# A nanobody against a contact-dependent growth inhibition immunity protein

Let's begin with a tryptophan. It sat in a loop of our target, a contact-dependent growth inhibition system immunity protein from Burkholderiales, with a proline beside it and helices nearby. The binder was a nanobody, and a script chose its mutations one at a time, each made on the running best. Every structure and outcome here was computed, and none was measured.

The target, possibly one domain of the protein: MLDFWGGSVMGVHRILRCLFSACLNQDFDLIFGTADDAIRAFFDHGSRDEVLAAIEEIRAIVNMNLQESEAQKLILEDLGSCYYYPADWPSAALWLNHVVGLLGG

The starting nanobody: EVQLVESGGGLVQPGGSLRLSCAASDYTSSIDEAGWYRQAPGKGREFVAAINIVGNTNYADSVKGRFTISRDNSKNTVYLQMNSLRAEDTAVYYCAAVSGGRPPKSYWGQGTQVTVSS

Predicted complex (target, then binder):
């Protein structure tokens, strides 16, 4: 029951939710210029532990092998990204793997 | 217009190997980010493997240890080495990629059939 209470689900994506909702917020293009620059700002200013945790959370999401509609809901709704990756990327997995590259992984 | 062309599919026995290739038709466009997907009859398209611009890879759990994604930047080509093939690997395999332009442009290939059957 504790795992269902949402602690495991919310805890699994906690760092990534902070990254996406804060750095890819509704004003990310005004603040940072591009989504990539917002992610680079997180890499530059985040602790090493936070960056490594974000990479691990990203890899866990890709390994869920979600259908693209499920991945879009997770990224754009649950994790709060205002960057609309489907306009530029063929899939969540490719965009997320790109984000890992920006984070040094 | 850039197109992705997959090749290397075919019929193979269980336990066998195949190497898939994915190349951009436009040799002036780089493939910065790439991945492989597959779709079996009656199923949705599923992620298989990805490689990013710095060479980091990620794999679906079902193929980890058996499949290897790689790239040859001199040929602007991405590969999927598939070893220890099983019947469950039977699918059309698609390459997807992003070129490094601004904004990034994304592409899907037409697919190549892989059939694992005795």

Numbering runs sequentially along each chain, with no antibody scheme applied.

In the starting model, the nanobody's V98 and S106 lay against that tryptophan and proline, W89 and P90. Its A96 and W108 also met the proline, while its P104 touched target D88. From CDR1, E33 rested on W89 and hydrogen-bonded to target H98. From CDR2, A50 and N56 reached target N97 and G105, respectively. The framework joined in too, with Y37 at target S91, E46 at N65, and F47 at V62, A93 and N65.

## N56→I

Our first candidate, N56→I in CDR2, was predicted to improve binding. The asparagine had touched target G105 and hydrogen-bonded to its backbone. Isoleucine gave up that bond but kept the contact, reached target V100, and bonded to target N97 through its own backbone. Binder D61 also met target N63. A nonpolar side chain probably suited the valine's surface, and this became the running best.

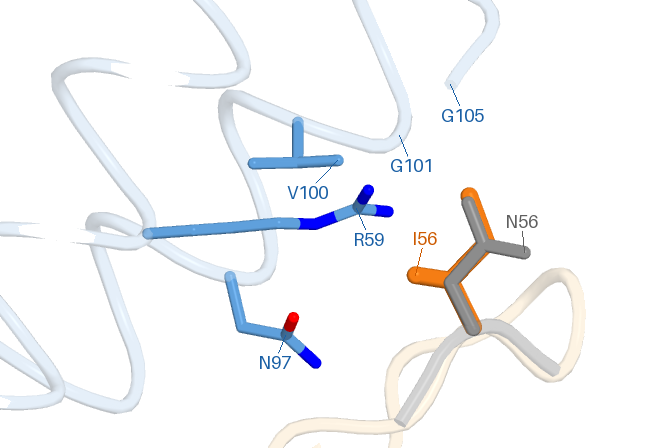
N56→I near target N97, V100 and G105, with the old side chain in gray, the new one in orange and target residues in blue. These views use one predicted model apiece and draw its polar contacts as dashes; the text follows the consensus of the predictions, so the two can differ.

## A34→W

A34→W, in CDR1, came out behind in the prediction. Tryptophan, like alanine, only grazed target L94. Around it, contacts were reshuffled: binder E33, K64 and P104 gained some, while F47 lost its backbone bond to target N65 and D61 left target N63. The bulk may have disturbed the nanobody without adding useful surface.

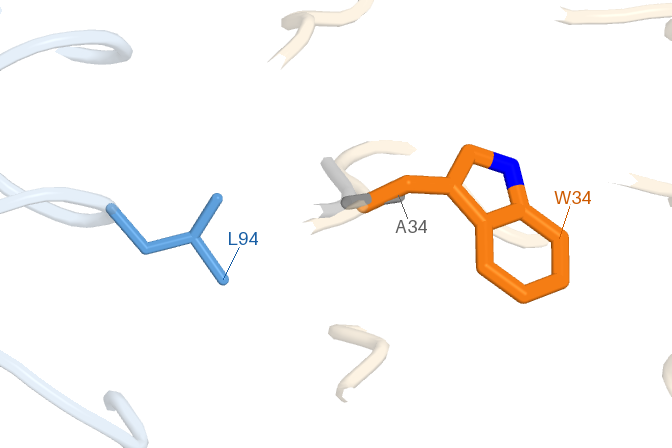
A34→W beside target L94.

## N58→D

Back in CDR2, the predicted effect of N58→D was negative. Asparagine had rested against target V62, whereas aspartate found no steady partner and the nanobody docked differently. The two are nearly the same shape, so the likely trouble was a negative charge beside a nonpolar residue.

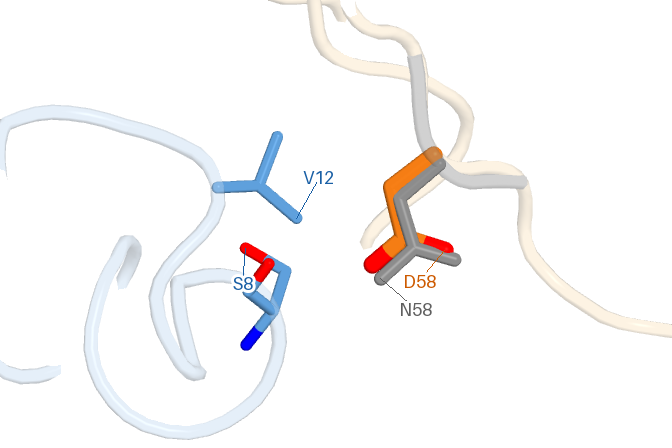
N58→D with target S8 and V12, the old binder laid onto the new pose.

## I56→R

I56→R was predicted to be severely damaging. Isoleucine had covered target V100 and G105, but with arginine the complex could not be modelled reliably. We can only infer that a long, charged side chain was a poor match for that patch.

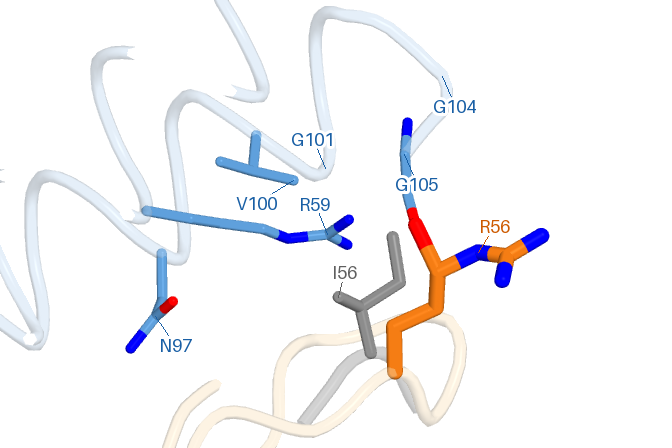
I56→R near target R59, N97, V100 and G105.

## A34→M

With A34→M, the modelled interface deteriorated sharply. The alanine had scarcely reached target L94, and methionine left no dependable docking to inspect. Both larger residues had now fared worse, suggesting limited room, although the contacts don't explain why methionine was the more harmful.

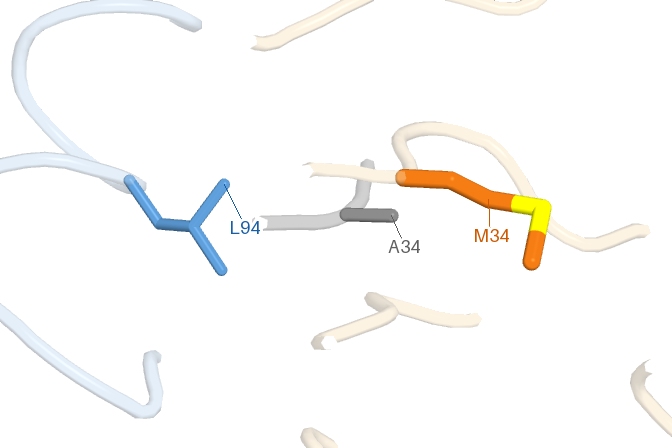
A34→M beside target L94.

## S106→G

In CDR3, S106→G came out ahead in the prediction. Serine had leaned on target W89 and P90. Glycine instead formed a hydrogen bond with target D88, main chain to main chain, while binder P104 gained W89 and binder R102 reached target T34. Removing the side chain plausibly let the two backbones approach. The running best now carried N56→I + S106→G.

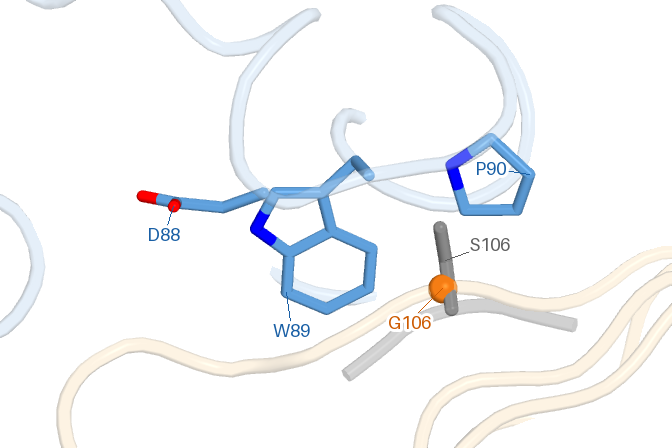
S106→G alongside target D88, W89 and P90.

## N58→Y

N58→Y was predicted to be tolerated, with no real gain. Tyrosine kept the contact with target V62, spread onto R59 and N63, and hydrogen-bonded to the R59 backbone. However, binder A50 lost target N97 and binder R102 lost target T34. The gains and losses may have cancelled, and asparagine stayed.

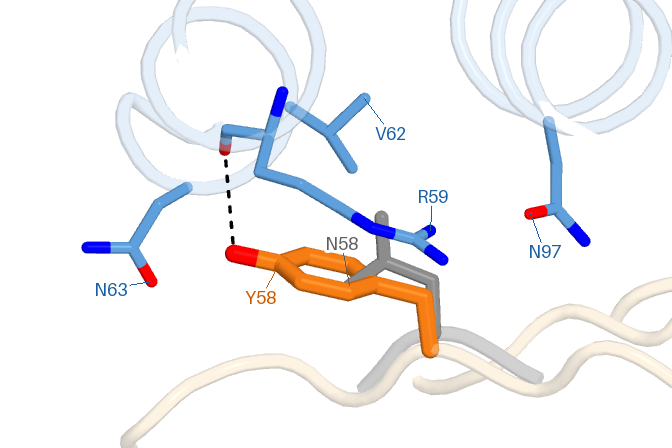
N58→Y among target R59, V62, N63 and N97.

## I56→L

I56→L was predicted to impair binding. Leucine kept the same partners as isoleucine, target N97, V100 and G105, so its own contacts don't explain the result. Elsewhere, binder N58 slipped off target V62 and R102 off target T34. Perhaps isoleucine's branching next to the backbone held CDR2 in a better shape.

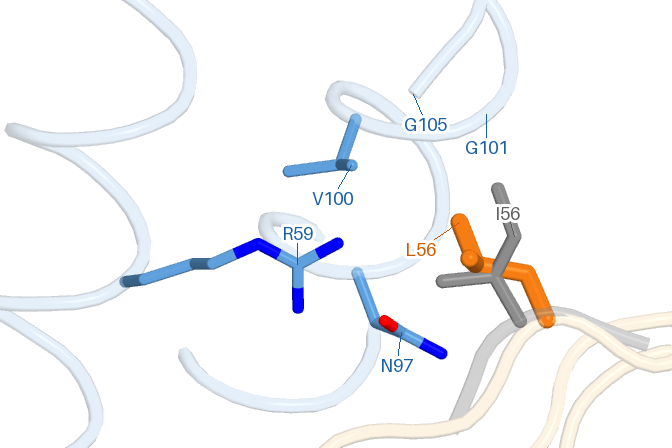
I56→L near target N97, V100 and G105.

## E33→L

For E33→L, in CDR1, the predicted effect was strongly negative. Glutamate had lain against target W89 and H98 while hydrogen-bonding to the histidine. Leucine cannot make that side-chain bond, and no trustworthy complex emerged, which hints that the polar tip mattered.

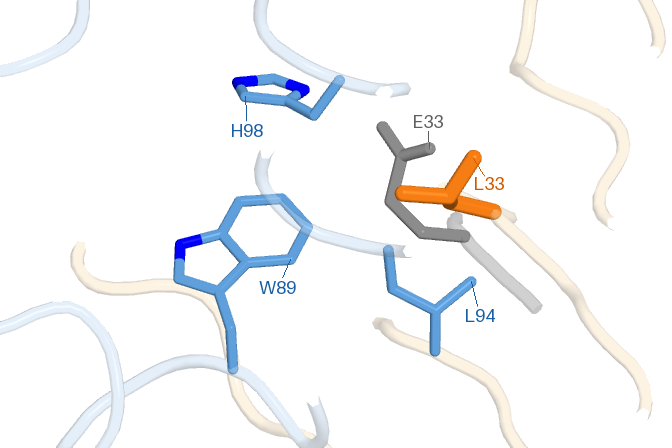
E33→L facing target W89, L94 and H98.

## T57→Q

T57→Q, in CDR2, left the prediction about level. Threonine's backbone had hydrogen-bonded to target R59, whereas glutamine merely brushed target N97. That bond was apparently dispensable, but with nothing gained, the mutation was not kept.

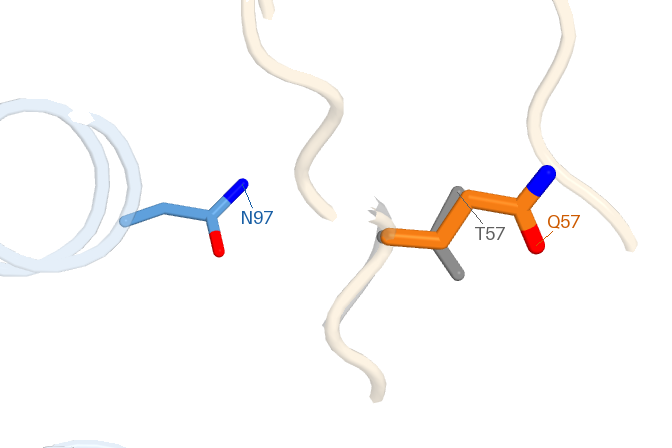
T57→Q near target N97.

## G35→V

G35→V, in CDR1, fell far behind in the prediction. Glycine had hardly touched target L94, and valine made proper contact with it. Yet binder I56 lost target V100, N58 lost V62, and R102 lost T34. The added side chain may have acted as a wedge, loosening the interface farther away.

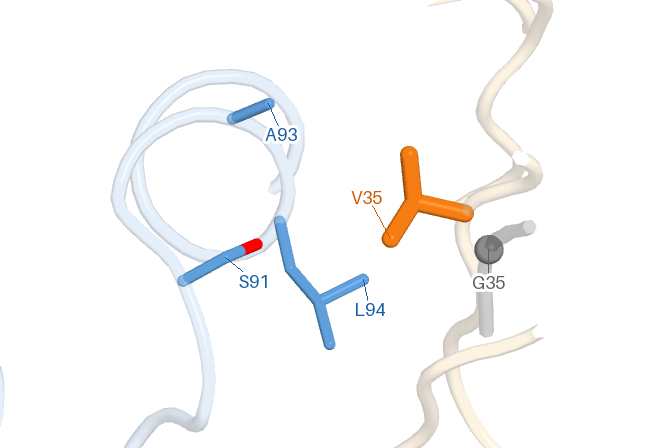
G35→V next to target S91, A93 and L94.

## V98→R

The modelled interface deteriorated with V98→R in CDR3. Valine had sat against both W89 and P90 of the target. Arginine kept W89 and hydrogen-bonded to the D88 backbone, but gave up P90. Binder P104 also lost D88 and W89, and R102 lost target T34. A compact nonpolar group seemed to fit these rings better.

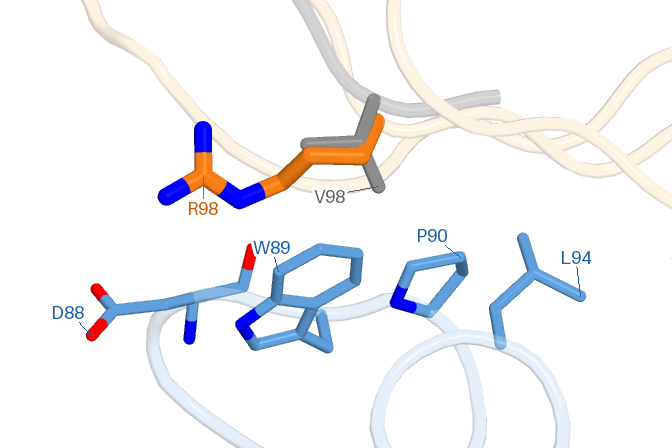
V98→R by target D88, W89, P90 and L94.

## G100→L

Two positions along, G100→L was predicted to be advantageous. Glycine had made no lasting contact, while leucine settled against target W89 and H98. Aromatic rings make good partners for an aliphatic side chain, and this one probably covered surface that had gone unused. The running best became N56→I + S106→G + G100→L.

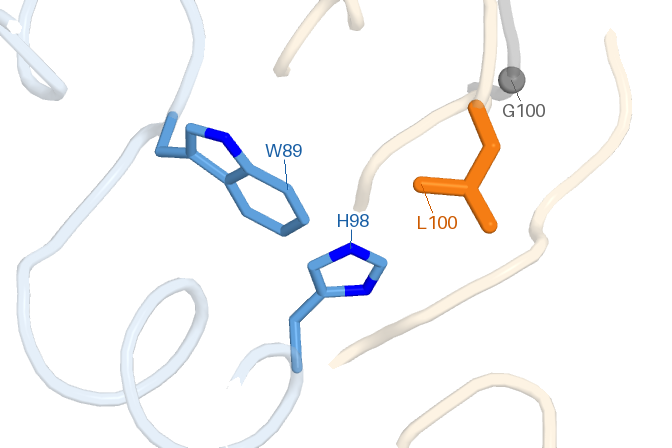
G100→L with target W89 and H98.

## Y59→F

Y59→F, in CDR2, made little difference to predicted binding. Both rings only skimmed target N63, so the tyrosine's hydroxyl appeared to contribute little to the interface. The running best kept its tyrosine.

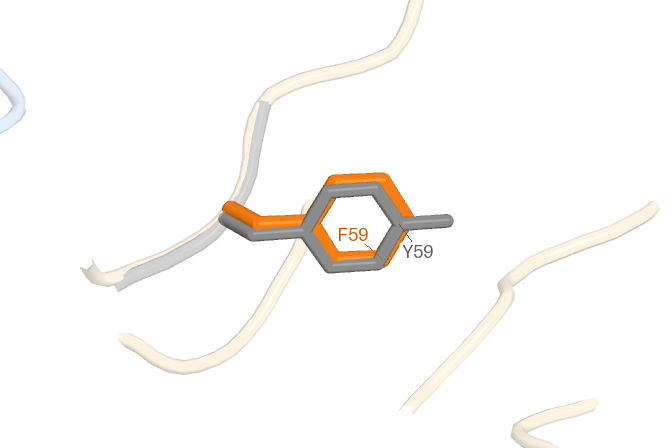
Y59→F, with no target residue close enough to be drawn.

## E33→Y

E33→Y was predicted to impair binding severely. Where glutamate had engaged target W89 and H98, tyrosine gave no credible arrangement of the two proteins. Tyrosine can form hydrogen bonds, so that ability alone was evidently not enough. Glutamate's charge or slimmer shape may have mattered too.

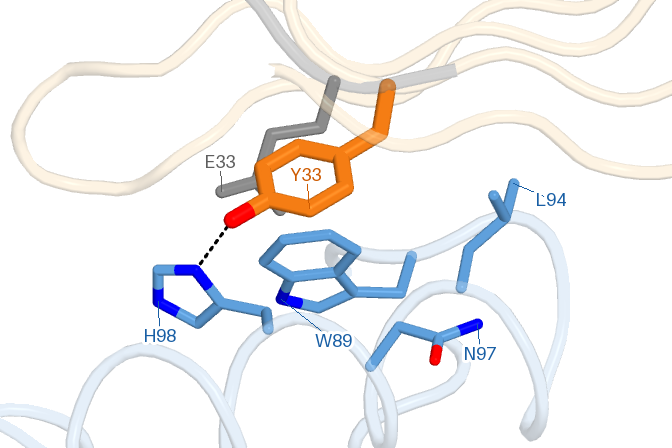
E33→Y facing target W89, L94, N97 and H98.

## G35→L

The prediction for G35→L was heavily negative. Glycine had sat just within reach of target L94, but the nanobody now shifted and leucine landed on target W5 and I31. Binder E33 lost target W89, F47 lost A93, and R45 lost its backbone bond to Q67. As with valine, the original fit seemed to leave no space for a side chain here.

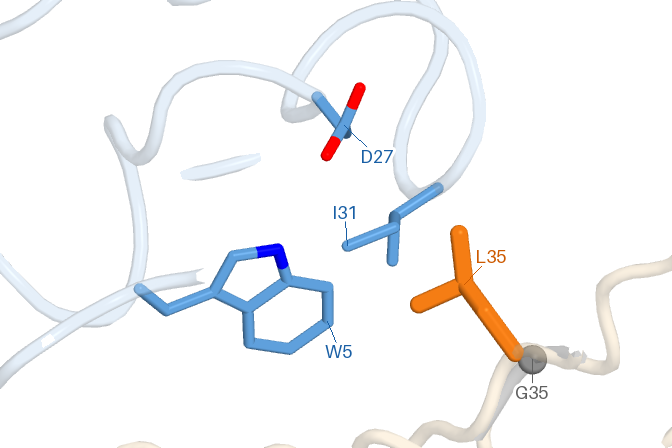
G35→L with target W5, D27 and I31, the old binder laid onto the new pose.

## E33→T

E33→T came out far behind in the prediction. Threonine touched target W89 and L94 but no longer engaged H98, probably being too short. Binder N52 and I56 also lost their hydrogen bonds to target N97, as did R45 to target Q67. Every replacement tried thus pointed to glutamate's bond with H98 as an anchor.

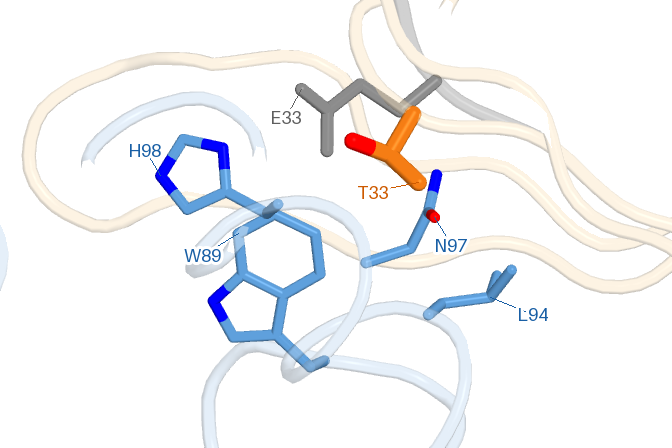
E33→T facing target W89, L94, N97 and H98.

## I51→N

The predicted effect of I51→N, in CDR2, was roughly neutral. Isoleucine and asparagine each made only glancing contact with target N97, so the change in polarity presumably had little to act on. It was not carried forward.

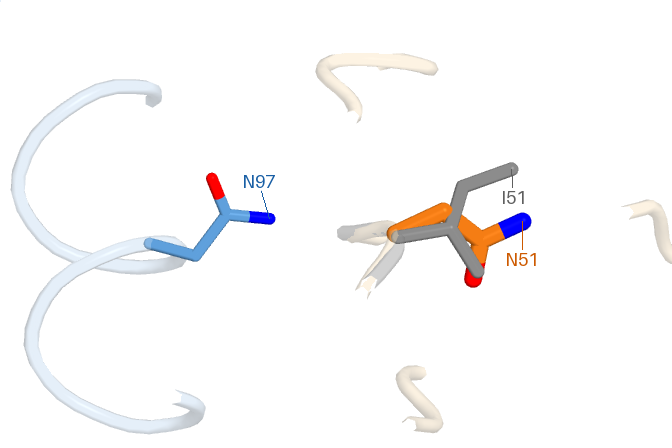
I51→N near target N97.

## The final design

The best design overall carried N56→I + S106→G + G100→L. It came out far ahead of the starting nanobody in the prediction, with a confidently modelled interface.

Its sequence: EVQLVESGGGLVQPGGSLRLSCAASDYTSSIDEAGWYRQAPGKGREFVAAINIVGITNYADSVKGRFTISRDNSKNTVYLQMNSLRAEDTAVYYCAAVSLGRPPKGYWGQGTQVTVSS

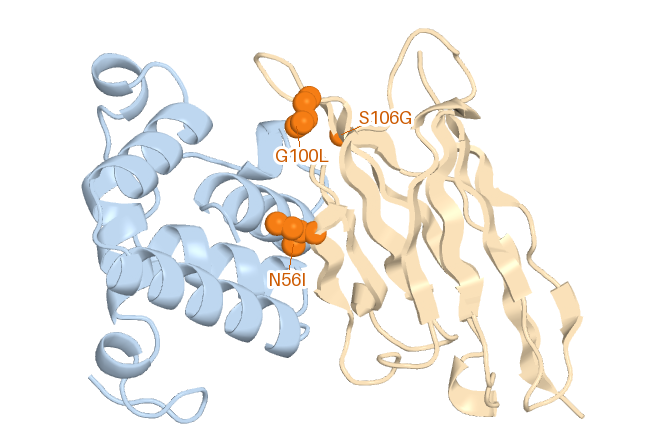
The whole final complex, with the target in pale blue, the binder in pale orange and the side chains that differ from the start as orange spheres.

## What this target wants

So we return to the tryptophan. The predictions favored compact nonpolar side chains around target W89 and P90, supplied by binder A96, V98, L100 and P104, with framework W108 on the proline. They favored glycine at binder position 106, where the backbone bonded to target D88. Next door, target H98 was best served by leucine at 100 and by glutamate at 33, which no tested substitute could replace.

Along the helices, the models preferred isoleucine at binder position 56, against target V100 and G105, and an uncharged residue at 58, against target V62. Binder A50, N52 and the backbone of I56 held target N97. Framework Y37, R45 and F47 completed the interface, though they were never varied. Positions 51, 57 and 59 each accepted the one substitution tried, without predicted benefit.

The predictions argued against enlarging binder A34 or G35 near target L94, and against arginine at 56 or 98 and aspartate at 58. Even the modest switch from isoleucine to leucine at 56 was disfavored. In these models, a new contact was worth having when the rest of the interface stayed in place around it.